The target is the ATP-dependent RNA helicase PRP5/DDX46/KHDC4 KH domain-containing protein from Pentapetalae.

Target sequence: MNGGYGVEELEINDFPQNARWRLTRKETLAPISEWTGAAISTRGQYFAPGRIPGPGERKLYLFIEGPNEQSAKKAKSELKRVLEDIMKQTLQSASHPGKNNFIETRLPSENGHEVA

Starting nanobody, numbered sequentially along the chain: QVQLQQSGGGLVQAGGSLRLSCAASGRTSDIYSTGWFRQAPGKEREFVGGINYNGSTITYADSVRGRFTISRDDAKATVYLQMNSLKPEDTAVYYCATSEADYGGDYEGAYDIWGQGTQVTVSS

Backbone model:
Amino acid sequence: MNGGYGVEELEINDFPQNARWRLTRKETLAPISEWTGAAISTRGQYFAPGRIPGPGERKLYLFIEGPNEQSAKKAKSELKRVLEDIMKQTLQSASHPGKNNFIETRLPSENGHEVA
Amino acid sequence: QVQLQQSGGGLVQAGGSLRLSCAASGRTSDIYSTGWFRQAPGKEREFVGGINYNGSTITYADSVRGRFTISRDDAKATVYLQMNSLKPEDTAVYYCATSEADYGGDYEGAYDIWGQGTQVTVSS
């Protein structure tokens, strides 16, 4: 039995709802899984601010498993980078009073995601 | 490209059970998570629970936790909502919806395709 199997975790519960959603889209996860060889899935449950996990419960996180430790660590690093980019776009939008600067954060989101 | 067909609703006495089905067809490889929502007359639609594609995360609203169970059958591309210990307050139209995100949660905007709705009526 070889100890090459790798596992990493990335907590995502406390990030904004749109960041959690953008990070877990297939357009985000599939390329990372493909070039790193790691499988990425969500686990745990979402806990709103002030809600405490009960026994056996965990806040929402990404579970990352790869054929070796390097695969899982590369995937975690890339996920952190993507999450950082998502958060930077949020800060850039906040610097424009009263408006979102859609051009700076343009998203291919015409697939019926306009709900509110 | 994805179509959802719901079934399994109806009238049941309080304390009873029902199982709702949400069968997907078409490009089912685009489904990364499925959520259940409900809307009672005169109320806003609310999240009931959800499951990601491999079942590694299953989430329930507090109002149904411990009474409802979500499961999946990959061979049939179907997600189930088992409803036990039903109360009159569970009376609503129930909707399933699918997302291309592994976690859609209670965010309705994450869900692209919605089923037609299934009426559940719980009498006292």

All structures and binding effects described here come from computation rather than measurement.

## Candidate 1

Four CDR3 substitutions enter the starting design: Tyr103 to Ser, Tyr107 to Arg, Gly109 to Arg and Ala110 to Phe. The predicted effect is negative. Originally, Tyr103 rests against target Thr24, Thr42 and Leu60, Tyr107 against target Gln17 and Trp21, and Ala110 against that same tryptophan. Losing aromatic surface may hurt, but the variant has no reliable pose to confirm this.

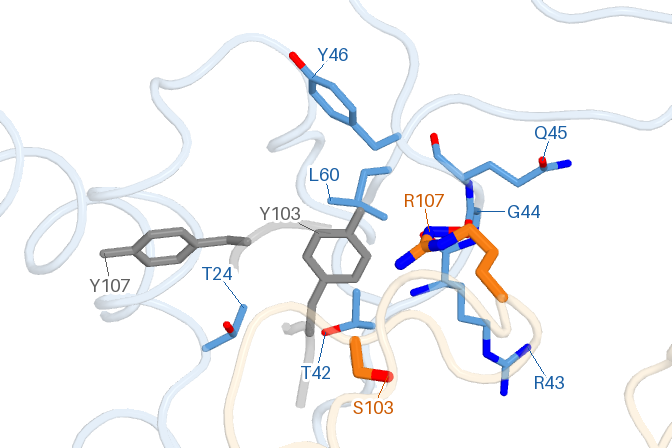
Tyr103 to Ser and Tyr107 to Arg, with old side chains gray, new ones orange, and target residues such as Thr24, Thr42 and Leu60 blue. In every panel, a dashed line is a polar contact in that particular model; the discussion ignores those that don't recur across predictions.

## Candidate 2

Changing Thr57 to Val, Asp102 to Gly, Gly109 to Glu and Asp112 to Ala has a strongly negative predicted effect. No convincing complex emerges. In the starting design, Thr57 in CDR2 hydrogen-bonds to the target Gly44 backbone, and Asp102 in CDR3 to target Thr24 and Thr42. Both side chains lose their polar groups, though neither can be blamed individually.

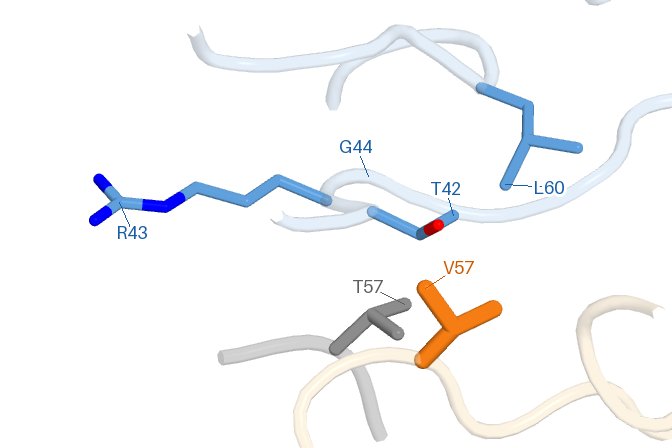
Thr57 to Val beside target Thr42, Arg43, Gly44 and Leu60.

## Candidate 3

This candidate combines Thr57 to Asp, Thr59 to Asp, Tyr107 to Gly and Gly109 to Thr, and the predicted effect is negative. Its placement is uncertain. Aspartate may suit the packing of Thr57 against target Thr42 and Arg43 poorly, and glycine cannot cover target Trp21 as Tyr107 does. The starting design remains the best so far.

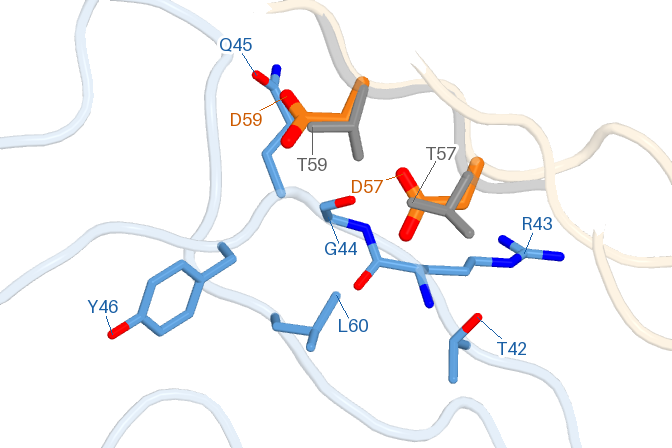
Thr57 to Asp and Thr59 to Asp, overlaid on the earlier pose near target Arg43, Gly44 and Gln45.

## Candidate 4

Gly109 to Asn, alone in CDR3, has a large positive predicted effect. Neither residue touches the target consistently. Elsewhere, Tyr107 gains packing on target Asn18, while Ser56 loses packing on target Arg43, and Asn52 and Tyr103 each give up a hydrogen bond. These contacts do not explain the gain, although replacing a flexible glycine might steady the loop. This becomes the best design so far.

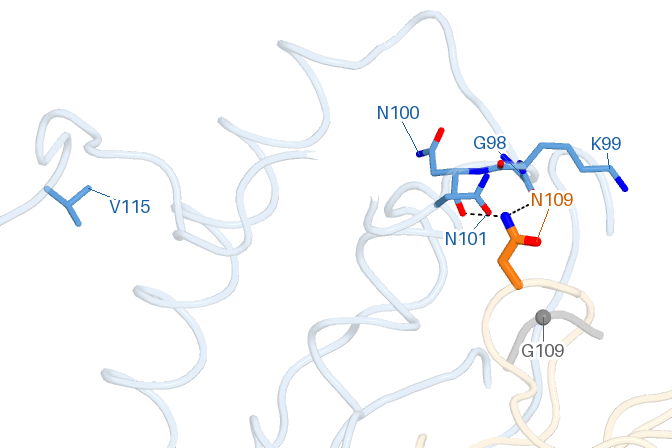
Gly109 to Asn, shown with target Gly98, Lys99, Asn100, Asn101 and Val115.

## Candidate 5

Asp102 to Tyr is paired with Asn109 to Gly. The predicted effect is strongly negative, and the binder finds no dependable pose. A bulky ring probably cannot reproduce the hydrogen bonds between Asp102 and target Thr42, but undoing the helpful Asn109 could also account for the decline.

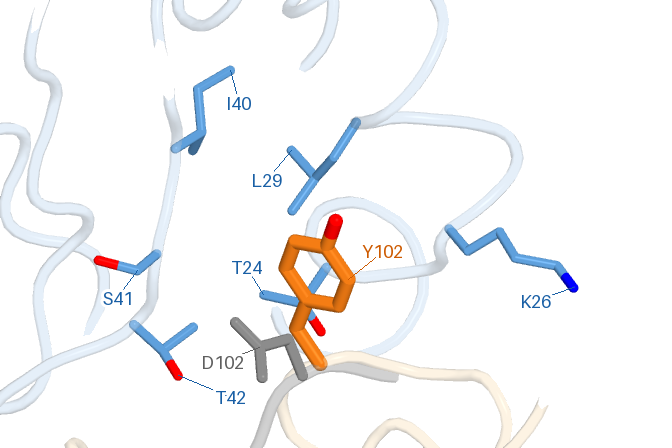
Asp102 to Tyr among target Thr24, Leu29, Ser41 and Thr42.

## Candidate 6

With Tyr32 to Trp in CDR1 and Tyr103 to Phe in CDR3, the predicted effect is positive. Trp32 retains the packing on target Lys26 and extends to Leu29. Phe103 gives up a hydrogen bond to target Arg20 but keeps the tyrosine's packing, adds target Tyr46, and hydrogen-bonds through its backbone to target Thr24. Broader nonpolar contact plausibly helps at either site. Both substitutions join the best design so far.

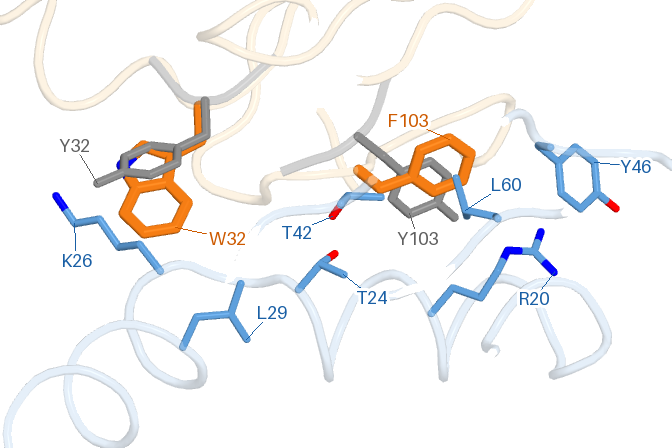
Tyr103 to Phe and Tyr32 to Trp with target Arg20, Lys26, Leu29, Tyr46 and Leu60.

## Candidate 7

A negative predicted effect follows from Ala101 to Ser in CDR3. Like alanine, serine lies against target Arg25, and it adds hydrogen bonds to the side chain and backbone of target Thr24. The contacts alone therefore fail to explain the result. A hydroxyl must shed water to enter an interface, and its new bonds may not repay that cost.

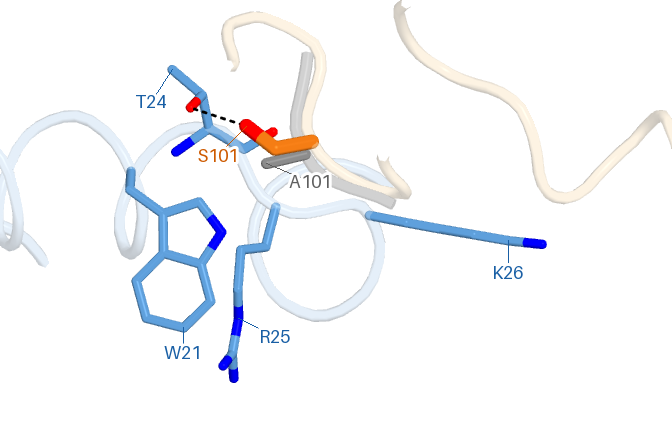
Ala101 to Ser next to target Trp21, Thr24, Arg25 and Lys26.

## Candidate 8

Three CDR2 substitutions, Asn54 to Asp, Ser56 to Glu and Thr57 to Val, accompany Glu100 to Asp in CDR3. Together their predicted effect is positive. Asn54 only grazes target Ser41, whereas Asp54 forms a salt bridge with target Arg43. Glu56 packs on that arginine, replacing serine's hydrogen bond to the target Thr42 backbone. Val57 loses the bond to target Gly44 but still rests on Thr42, Arg43 and Leu60. Asp100 keeps its backbone bond to target Lys26 and adds a salt bridge with Arg25.

Acidic groups complement this basic surface, though no single substitution can take the credit. All four are carried into the best design so far.

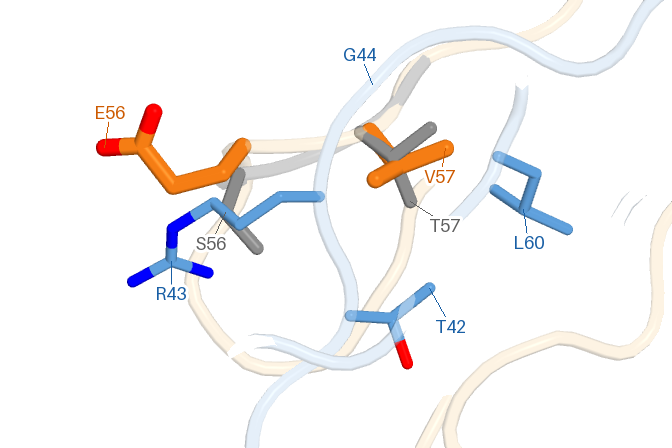
Thr57 to Val and Ser56 to Glu near target Thr42, Arg43 and Leu60, with the old binder overlaid on the new pose.

## Candidate 9

Introducing Asp54 to Trp and Val57 to Phe gives a strongly negative predicted effect. Trp54 merely brushes target Ser41 and cannot form the Arg43 salt bridge. Phe57 leaves target Thr42 and spreads toward Gly44 and Gln45, while the binder's Asn52 and Glu56 also lose contacts. Large rings appear to disturb the fit of CDR2 along the target strand.

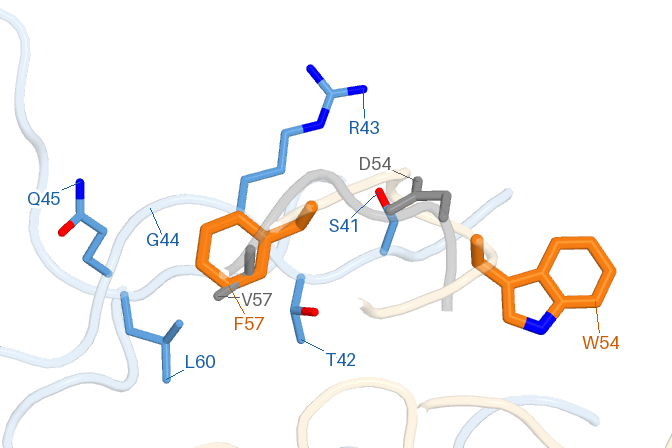
Val57 to Phe and Asp54 to Trp along target Ser41 to Gln45.

## Candidate 10

Here CDR3 receives Asp100 to Glu, Asp102 to Ile, Asn109 to Gly and Asp112 to Ser. The predicted effect is negative, and the pose shifts. Glu100 lacks the salt bridge to target Arg25. Ile102 packs on target Thr24, Leu29, Ser41 and Thr42 but forfeits the hydrogen bonds to Thr42. Packing may be a poor replacement for those bonds, although losing Asn109 confounds the comparison.

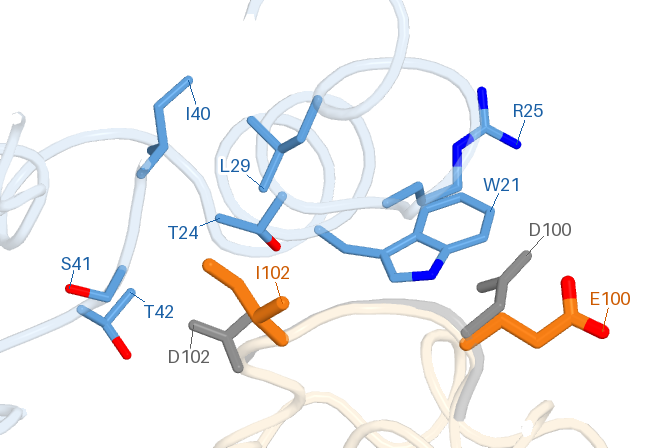
Asp102 to Ile and Asp100 to Glu with target Thr24, Arg25, Leu29 and Thr42.

## Candidate 11

Val57 to Leu and Asp102 to Glu each add one carbon, and their joint predicted effect is strongly negative. Glu102 preserves the hydrogen bonds to target Thr24 and Thr42. However, Leu57 loses target Arg43, the Asp54 salt bridge breaks, Trp32 leaves target Leu29, and Asn52 loses its bond to the target Thr42 backbone. The longer side chains may push their neighbours out of position.

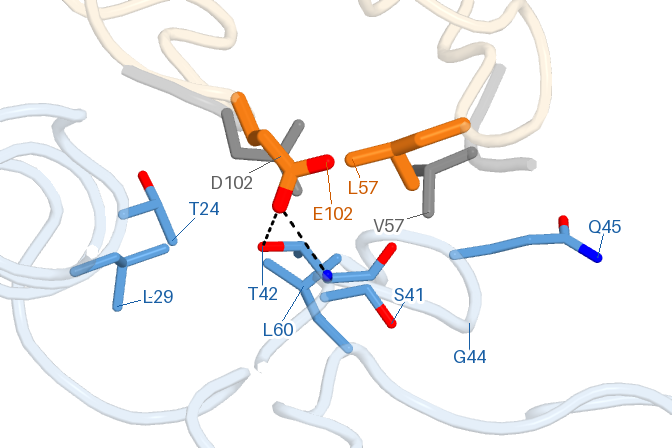
Asp102 to Glu and Val57 to Leu near target Thr24, Thr42 and Leu60.

## Candidate 12

For Asp54 to Ser, Ser99 to Arg, Asp102 to Leu and Phe103 to Arg, the predicted effect is strongly negative. No trustworthy pose results. The set removes the carboxylates that engage target Arg43 and Thr42, along with the ring against target Tyr46 and Leu60. It also brings positive charge toward an already basic surface, which may add repulsion.

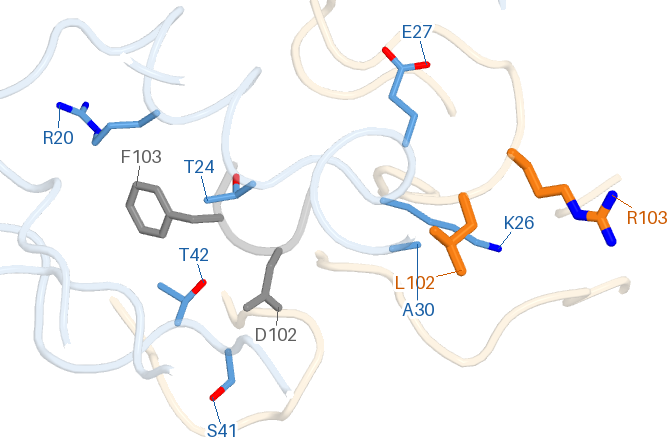
Phe103 to Arg and Asp102 to Leu, overlaid on the earlier pose near target Arg20, Thr24 and Thr42.

## Candidate 13

Tyr107 to Arg has an essentially neutral predicted effect. Tyrosine covers target Gln17, Asn18 and Trp21, whereas arginine retains only Gln17. Meanwhile, Phe103 gains packing on target Arg20, and the Gly104 backbone hydrogen-bonds to target Gln17, perhaps compensating. The ring seems dispensable, but the best design so far keeps Tyr107.

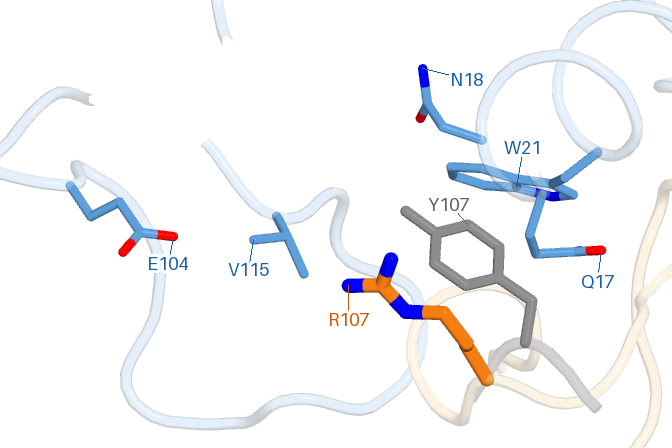
Tyr107 to Arg beside target Gln17, Asn18 and Trp21.

## Candidate 14

On its own, Asp102 to Gly produces a large negative predicted effect. The backbone bond to target Thr24 survives, but the hydrogen bonds to the side chain and backbone of target Thr42 disappear. This isolates the value of the aspartate side chain, which probably fastens CDR3 to the target strand. Glycine may also loosen the loop.

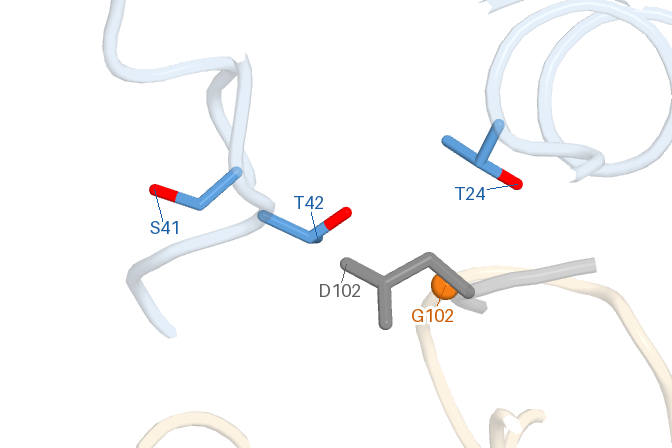
Asp102 to Gly with target Thr24, Ser41 and Thr42.

## Candidate 15

The substitutions are Tyr107 to Trp, Tyr111 to Asn, Asp112 to Leu and Ile113 to Lys. Their predicted effect is strongly negative, and the binder adopts a different pose. Residue 107 leaves the target helix bearing Gln17 and Trp21 and only skims Gln45, Tyr46 and Arg51, while Asn111 now meets target Trp21. Binder residues 111 to 113 previously had no stable target contact, so their role may be to support CDR3.

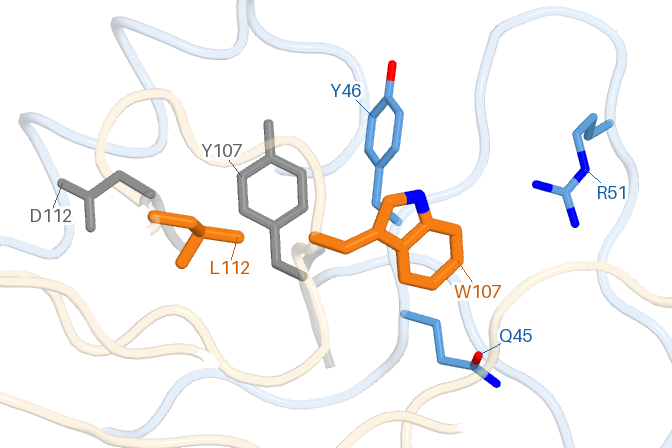
Tyr107 to Trp and Asp112 to Leu with target Gln45, Tyr46 and Arg51, the old binder overlaid on the new pose.

## Candidate 16

When Asp100 to Glu is made alone, the predicted effect is negligible. The salt bridge with target Arg25 is lost, while the backbone bond to target Lys26 persists. That bridge therefore seems to contribute little and is unlikely to explain the gain in candidate 8. Asp100 is retained.

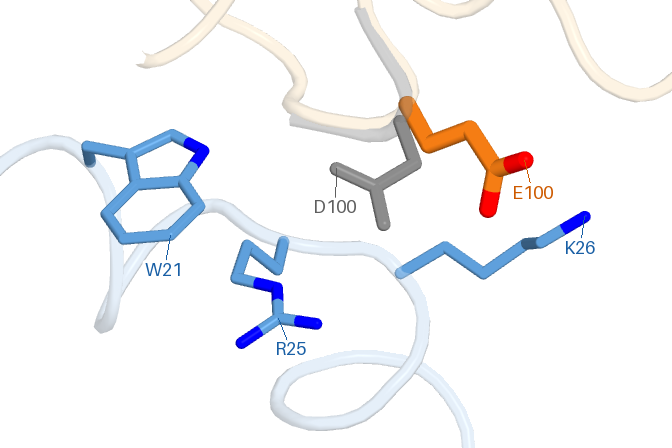
Asp100 to Glu near target Trp21, Arg25 and Lys26.

## Candidate 17

Combining Asp102 to Pro with Ala110 to Leu yields a strongly negative predicted effect. The complex cannot be modelled with confidence. Proline has neither a carboxylate for target Thr42 nor a backbone NH, and leucine may crowd target Trp21 where alanine fits.

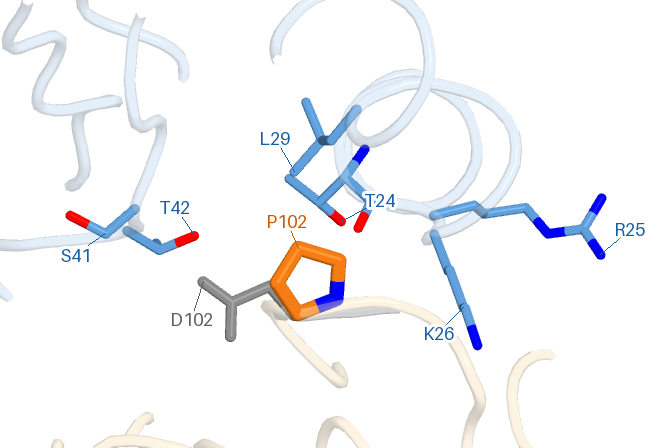
Asp102 to Pro, overlaid on the earlier pose near target Thr24, Lys26 and Thr42.

## Candidate 18

Asp54 to Ala comes with Phe103 to Leu, and the predicted effect is negative. Ala54 loses the salt bridge to target Arg43. Leu103 keeps target Leu60 and picks up Arg20, but loses Tyr46 and the backbone bond to Thr24. Either the missing charge or the missing ring could be responsible.

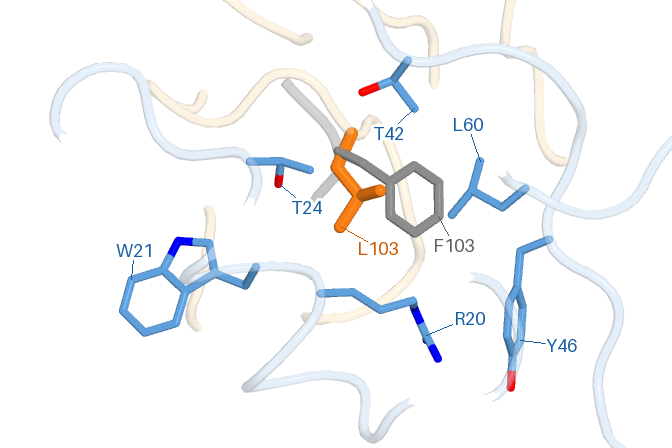
Phe103 to Leu among target Arg20, Thr24, Tyr46 and Leu60.

## What the target wants

The best design overall is candidate 8, which has a confidently modelled interface and a large positive predicted effect relative to the start. It carries Trp32, Asp54, Glu56, Val57, Asp100, Phe103 and Asn109.

Final sequence: QVQLQQSGGGLVQAGGSLRLSCAASGRTSDIWSTGWFRQAPGKEREFVGGINYDGEVITYADSVRGRFTISRDDAKATVYLQMNSLKPEDTAVYYCATSDADFGGDYENAYDIWGQGTQVTVSS

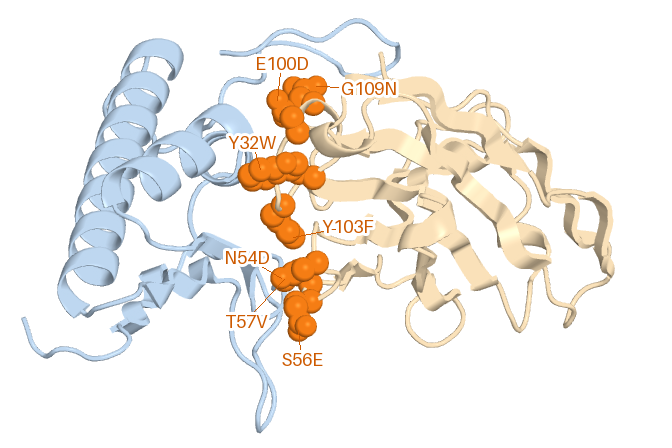
The final complex, with the target pale blue, the binder pale orange, and side chains that differ from the start as orange spheres.

The predictions favor a binder whose CDR3 bridges target Thr24 and Thr42. Asp102 is the clearest requirement, since every candidate replacing it fares worse. Beside it, they favor a small nonpolar Ala101 against target Arg25, and Asn109 over glycine despite its lack of steady contact.

With less certainty, because these substitutions come in groups, they favor Phe103 against target Tyr46 and Leu60, Trp32 over target Lys26 and Leu29, and a compact Val57 with acidic Asp54 and Glu56 around target Arg43. Binder position 100 accepts either acid, and position 107 accepts tyrosine or arginine.

The predictions discourage bulky side chains at binder positions 54 and 57, a hydroxyl at 101, and wholesale changes at the base of CDR3. Extra contacts alone do not ensure better predicted binding.